The target was a DUF1330 domain-containing protein from Phycisphaerales.

Target sequence: MTQSRFELLVGLHVTDQDVYATYRKMMMPILEKYKGSFTYDFAVDQNFTSGAEHPINRLFVITFPDEQGRSQFFNDPDYKQVREKWFNPAVAGATIISSWITT

Starting nanobody, numbered sequentially along its chain: QVQLAESGGGLVQPGGSLRLSCSASGGTSSLLDMGWYRQAPGKQRELVASIYALRPSKTNYADSVKGRFTISRDNVEKRVYLEMNNLKPEDTAVYYCNADSLLGDYWGQGTQVTVSS

Modelled complex:
Amino acid sequence: MTQSRFELLVGLHVTDQDVYATYRKMMMPILEKYKGSFTYDFAVDQNFTSGAEHPINRLFVITFPDEQGRSQFFNDPDYKQVREKWFNPAVAGATIISSWITT
Amino acid sequence: QVQLAESGGGLVQPGGSLRLSCSASGGTSSLLDMGWYRQAPGKQRELVASIYALRPSKTNYADSVKGRFTISRDNVEKRVYLEMNNLKPEDTAVYYCNADSLLGDYWGQGTQVTVSS
Repeated sequence: MTQSRFELLVGLHVTDQDVYATYRKMMMPILEKYKGSFTYDFAVDQNFTSGAEHPINRLFVITFPDEQGRSQFFNDPDYKQVREKWFNPAVAGATIISSWITT
Repeated sequence: QVQLAESGGGLVQPGGSLRLSCSASGGTSSLLDMGWYRQAPGKQRELVASIYALRPSKTNYADSVKGRFTISRDNVEKRVYLEMNNLKPEDTAVYYCNADSLLGDYWGQGTQVTVSS
């Protein structure tokens, strides 16, 4: 590793798996534009203990070169259209569990 | 799901000061950034100032307000402030609190700021 990264651990309640799969397909080119990627991505079978106000059935780490890149990605107008069309109908809850910088 | 409550707008003379406040409630565990936008009559809504909600080490300002406006946040609560100093007639607008989240953008109802002698 020769550079630091900004990382988010996110838990979702996905209620429409097919629409969510389309979201991932449509958002990936935009994520790559900002040098972002998923470093972990899991289906979650069961929540034994959780601080979230919703179930978590999808858990992932999304990473960016820095926090400015994270902010630019989420504010990108094309991303916002993809989120509204494909993410919001498929996801009933979202929680940022933690964020950190990997050096 | 996120609700934004704004306060602090009003009428001031040129050179005066105002402090805007905005608090976020509801699904705040998904918040990424917060900030202030403004819209003058006949103009598009424009960014005034923003601050990262996750690790609030960076602020951004429109060139027209740099050195006069300061955005800050409460570290413990999801509340942001806009300190507006040396106000000019050109700052007259409706000011909107904004929160960007994993789930989408949220907007306050807006508060009028009028700078007039």

Every structure and binding outcome here was computed, and none was measured.

The first design changed A to V at position 53, in the nanobody's CDR2 loop, where the alanine had no lasting contact with the target. Predicted affinity rose, and this became the template, the sequence on which further substitutions were made. The valine had no lasting contact either, so the contacts did not explain the gain.

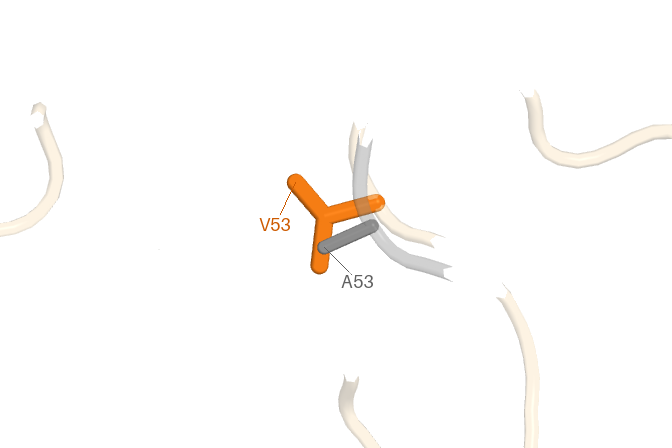
A to V at position 53, with the old side chain gray and the new one orange; target residues, blue in other close-ups, are too distant to appear. Each close-up shows one of several predicted models, with close polar atoms joined by dashes; the text follows the consensus of the predictions, so the two can differ.

Next came D to L at position 100, in CDR3, where the aspartate formed a salt bridge with the target's R83. This was a better predicted binder, and L100 joined the template. The leucine rested against target F74, while the salt bridge and a hydrogen bond from the binder's S101 backbone to R83 disappeared. Covering an aromatic ring was probably worth more here than those polar links.

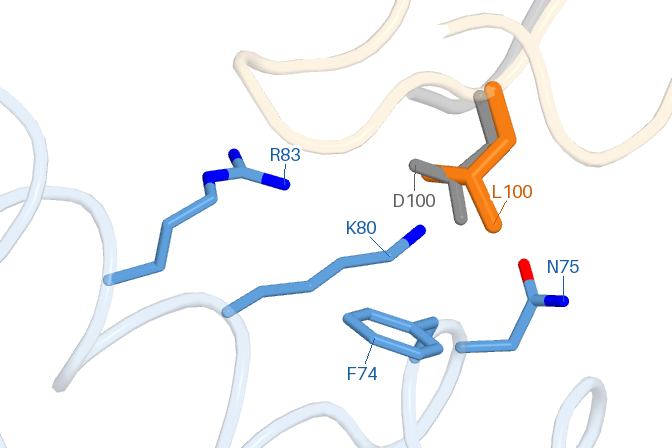
D to L at position 100, with target F74, N75, K80 and R83.

In CDR1, L to W at position 32 replaced a leucine lying against target R70, F74 and I96. Predicted affinity fell sharply. The tryptophan kept R70 and F74 but lost I96, and the neighboring binder residue D33 lost its bonds to target R70 and S71. The large ring likely crowded the site.

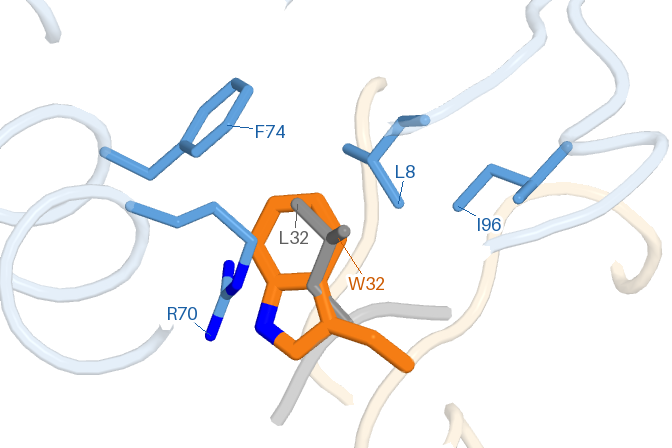
L to W at position 32, among target L8, R70, F74 and I96.

K to Y at position 58 altered a CDR2 lysine that only grazed the target's Q68. Predicted affinity was essentially unchanged, and the template kept its lysine. The tyrosine found no stable partner, which suggested that neither side chain contributed much.

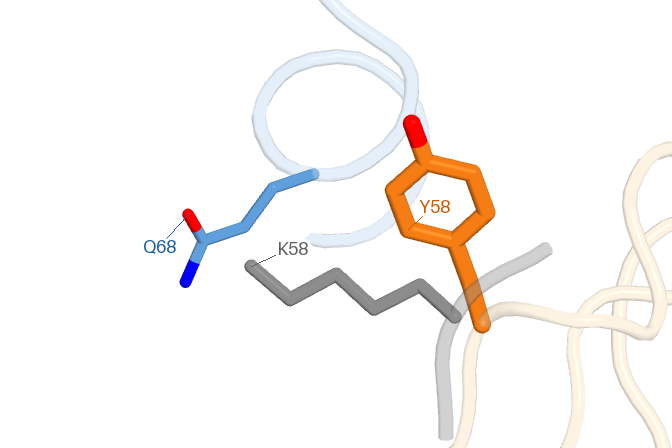
K to Y at position 58, near target Q68.

One design paired two CDR3 substitutions, L to V at position 102 and G to L at position 104. The leucine had nestled among target V10, F74, A94 and I96, while the glycine brushed R83. The result was a predicted loss. The valine kept A94 and I96 and reached F87, but gave up V10 and F74, and the new leucine only skimmed target R83 and N88. New backbone hydrogen bonds to R83 did not make up the difference. Valine may have been too short, though the effects of the two substitutions could not be separated.

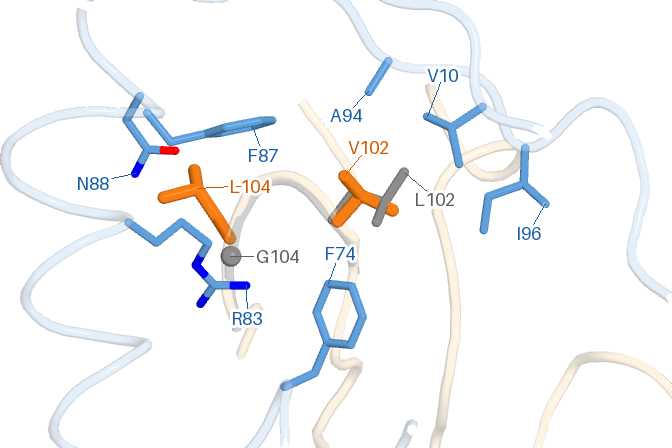
L to V at position 102 and G to L at position 104, with target V10, F74, R83, F87, N88, A94 and I96.

L to V at position 54 shortened a CDR2 side chain that touched target I96 and S99. Predicted affinity held steady, and the leucine stayed. The valine met target F6, L8 and I96, and the binder's P56 took over contacts with target F6 and I101 from its neighbor R55. The loop seemed to have exchanged one arrangement for a comparable one.

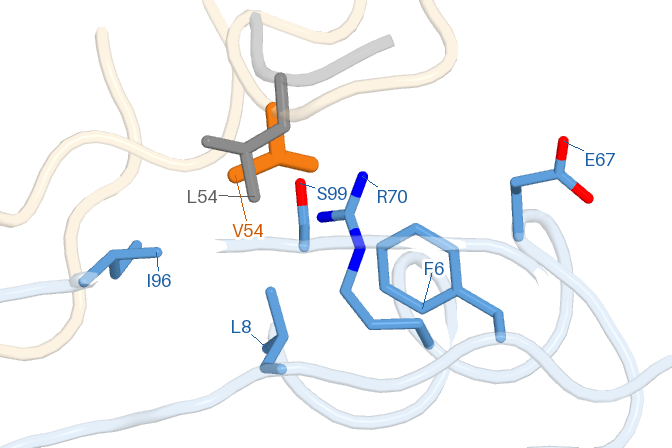
L to V at position 54, beside target F6, L8, I96 and S99.

The binder's D105, in CDR3, formed a salt bridge with target K80. Changing D to F at position 105 gave a poorer predicted binder. The phenylalanine lay against K80 but could not complement its charge, the likely source of the loss.

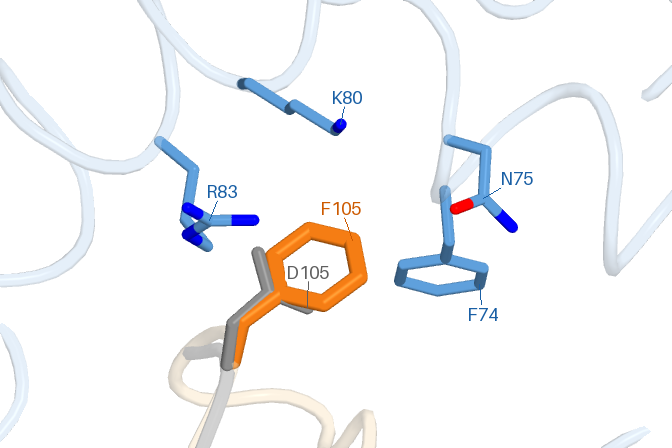
D to F at position 105, with target F74, N75, K80 and R83.

S to N at position 30 lengthened a CDR1 residue that sat against target A94. It made no appreciable difference to predicted affinity and was not kept. The asparagine formed a hydrogen bond to the A94 backbone, perhaps gaining no more than it gave up in bonds to water.

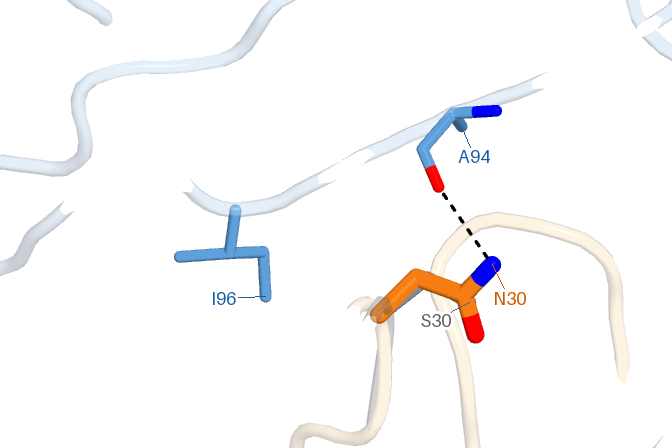
S to N at position 30, next to target A94 and I96.

Another design changed only L to S at position 102, removing the leucine that met target V10, F74, A94 and I96. Predicted affinity was lower. The serine made just glancing contact with target F74, R83, F87 and A94, and was presumably too small and polar to fill this hydrophobic site.

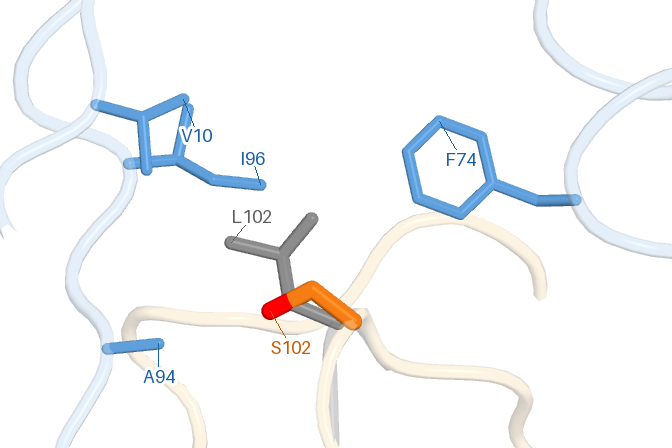
L to S at position 102, among target V10, F74, A94 and I96.

D to Q at position 33 neutralized the CDR1 aspartate that had a salt bridge to target R70 and a hydrogen bond to S71. Predicted affinity fell. The glutamine bonded to target N75 instead, and the binder's L54 and R55 picked up contacts with R70. These were apparently a poor replacement for the original interactions.

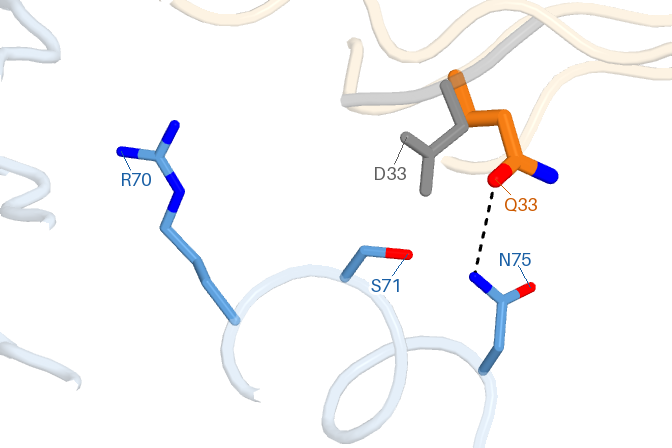
D to Q at position 33, with target R70, S71 and N75.

L to G at position 100 removed the side chain that covered target F74. The design was a poorer predicted binder than the template. Glycine made no lasting contact, which supported the idea that leucine helped through its own packing, beyond simply displacing the original aspartate.

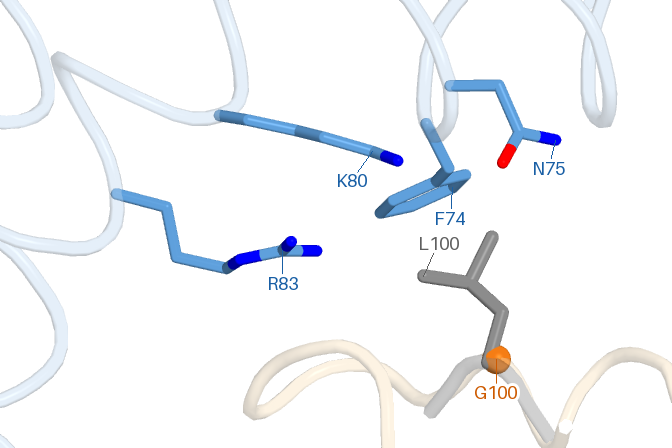
L to G at position 100, near target F74, N75, K80 and R83.

With L to M at position 32, a flexible nonpolar chain replaced the leucine beside target R70, F74 and I96. Predicted affinity stayed about level, so the template was unchanged. Methionine touched the same residues, and its similar size and character probably let it do the same job.

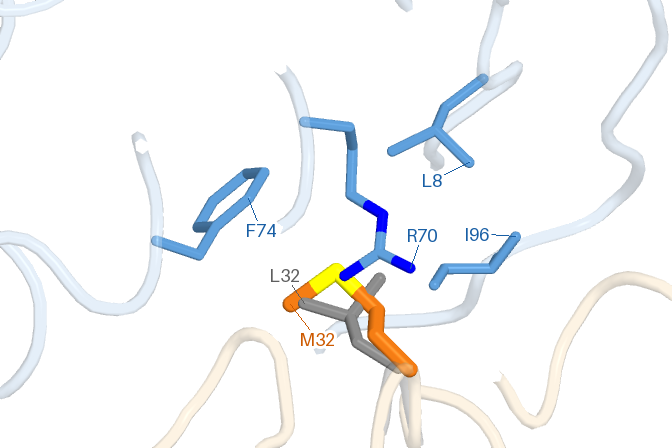
L to M at position 32, with target L8, R70, F74 and I96.

L to R at position 32 put a positive charge in place of that same leucine. A large predicted loss followed. The arginine retained only target F74, and the binder's D33 lost its bonds to R70 and S71, as it had with tryptophan. Excess size was a plausible common cause, perhaps compounded here by repulsion from R70.

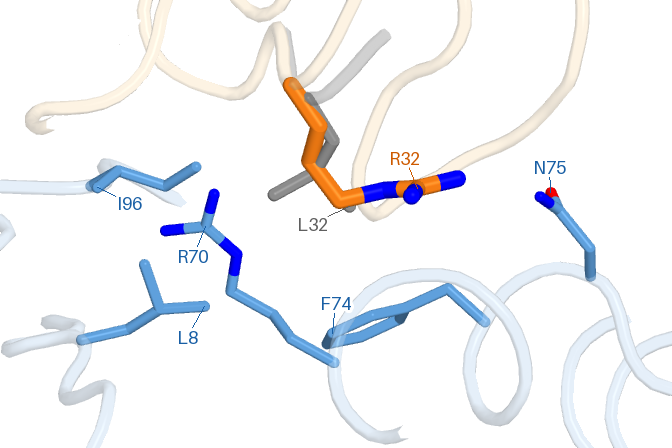
L to R at position 32, among target L8, R70, F74, N75 and I96.

Two CDR2 substitutions came together, Y to F at position 52 and K to I at position 58. The tyrosine had leaned on target E67 and S71, and the lysine had hardly reached Q68. Predicted affinity was higher, and both entered the template. The phenylalanine settled against target F6, L8, R70 and S99, and the isoleucine against F6 and E67. The binder's D33 kept its salt bridge, although it lost its bond to target S71 and sat near the similarly charged E67. Better coverage of the nonpolar patch around F6 and L8 probably outweighed those costs, but neither substitution could be credited alone.

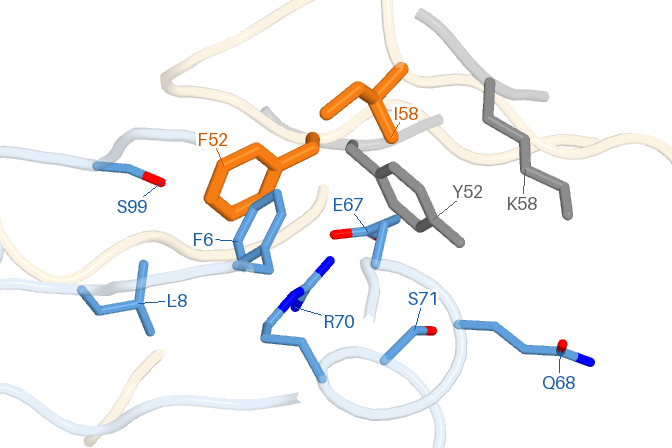
Y to F at position 52 and K to I at position 58, with target F6, L8, E67, Q68, R70, S71 and S99.

On this new template, L to D at position 102 placed an acid where leucine contacted target V10, F74, A94 and I96. Predicted affinity fell steeply. The aspartate had only a faint association with A94 and I96, and the binder's F52 lost touch with target L8. Burying a charge among nonpolar groups is costly, which likely added to the lost packing.

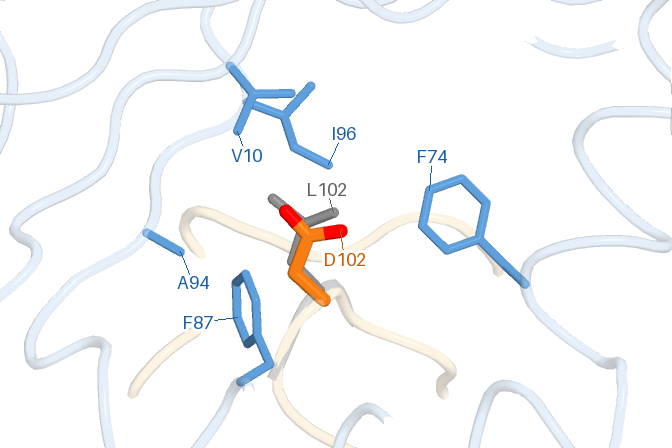
L to D at position 102, among target V10, F74, F87, A94 and I96.

L to D at position 32 was combined with R to D at position 55. In the template, the leucine touched target F74 and I96, and the arginine lay along F6, S99 and I101. The pair made a poorer predicted binder. The binder's D32 gained a salt bridge to target R70 but gave up the nonpolar contacts, and D55 had no stable partner. Lost packing at either position could have been responsible.

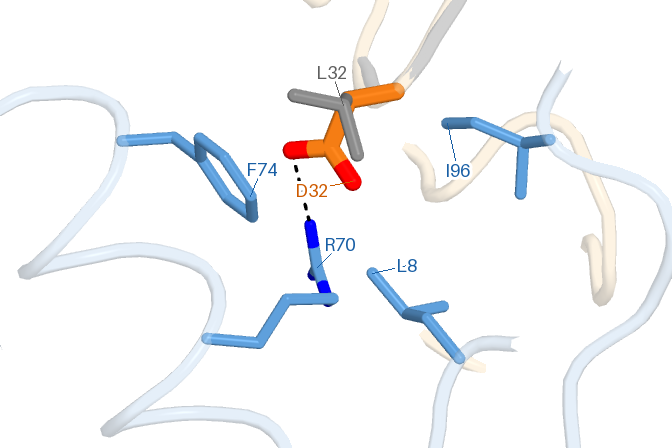
L to D at position 32, with target L8, R70, F74 and I96.

L to Q at position 102 brought a neutral amide into the leucine's place among target V10, F74, A94 and I96. Predicted affinity was lower. The glutamine formed a hydrogen bond with target Y79 and touched F87 and A94, which apparently did not repay the loss of V10, F74 and I96.

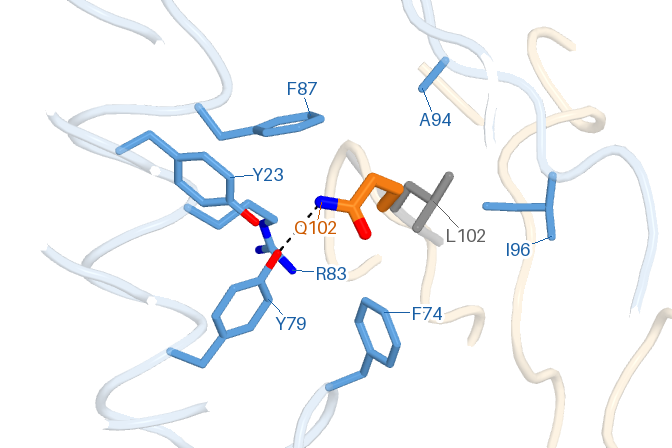
L to Q at position 102, with target F74, Y79, F87, A94 and I96.

R to Y at position 55 accompanied L to E at position 102. The arginine had contacted target F6, S99 and I101, and the leucine V10, F74, A94 and I96. This was a far poorer predicted binder. The tyrosine made no lasting contact, and the glutamate kept only I96. The earlier aspartate result made the charge at position 102 a likely cause, though the tyrosine may have contributed.

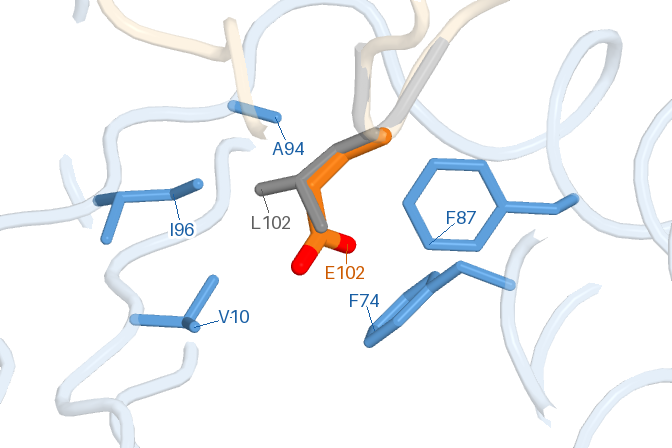
L to E at position 102, among target V10, F74, F87, A94 and I96.

The best design overall carried four substitutions: Y to F at position 52, A to V at position 53, K to I at position 58 and D to L at position 100. Its predicted affinity was far higher than the starting nanobody's, and its interface was modelled with confidence.

Final sequence: QVQLAESGGGLVQPGGSLRLSCSASGGTSSLLDMGWYRQAPGKQRELVASIFVLRPSITNYADSVKGRFTISRDNVEKRVYLEMNNLKPEDTAVYYCNALSLLGDYWGQGTQVTVSS

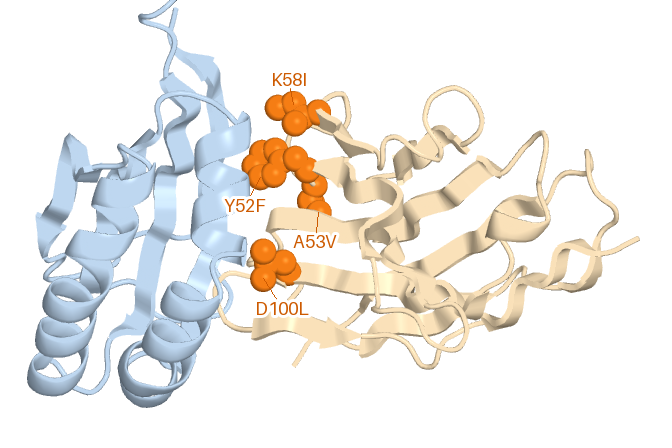
The whole final complex, with the target pale blue, the binder pale orange and the side chains that differ from the start as orange spheres.

The predictions favored a binder that covered the target's nonpolar surface with well-fitted hydrophobic side chains. Leucine at binder position 102 suited the site formed by target V10, F74, A94 and I96, and every design that replaced it fared worse. Leucine at position 100 added cover for F74. Position 32 called for a medium-sized nonpolar residue, either leucine or methionine. In CDR2, F52 and I58 were favored as a pair around target F6, and V53 helped for reasons the contacts did not reveal.

Around that core, the predictions favored aspartates at binder positions 33 and 105, opposite target R70 and K80. Backbone hydrogen bonds from binder S29 to target I96 and from binder L103 to target N88 were present in both the starting and best designs, though neither position was varied. The changes to avoid were small, polar and especially acidic residues at position 102, tryptophan or arginine at position 32, and glycine at position 100. A new hydrogen bond or salt bridge brought no predicted gain in the designs that gave up core hydrophobic packing to make it.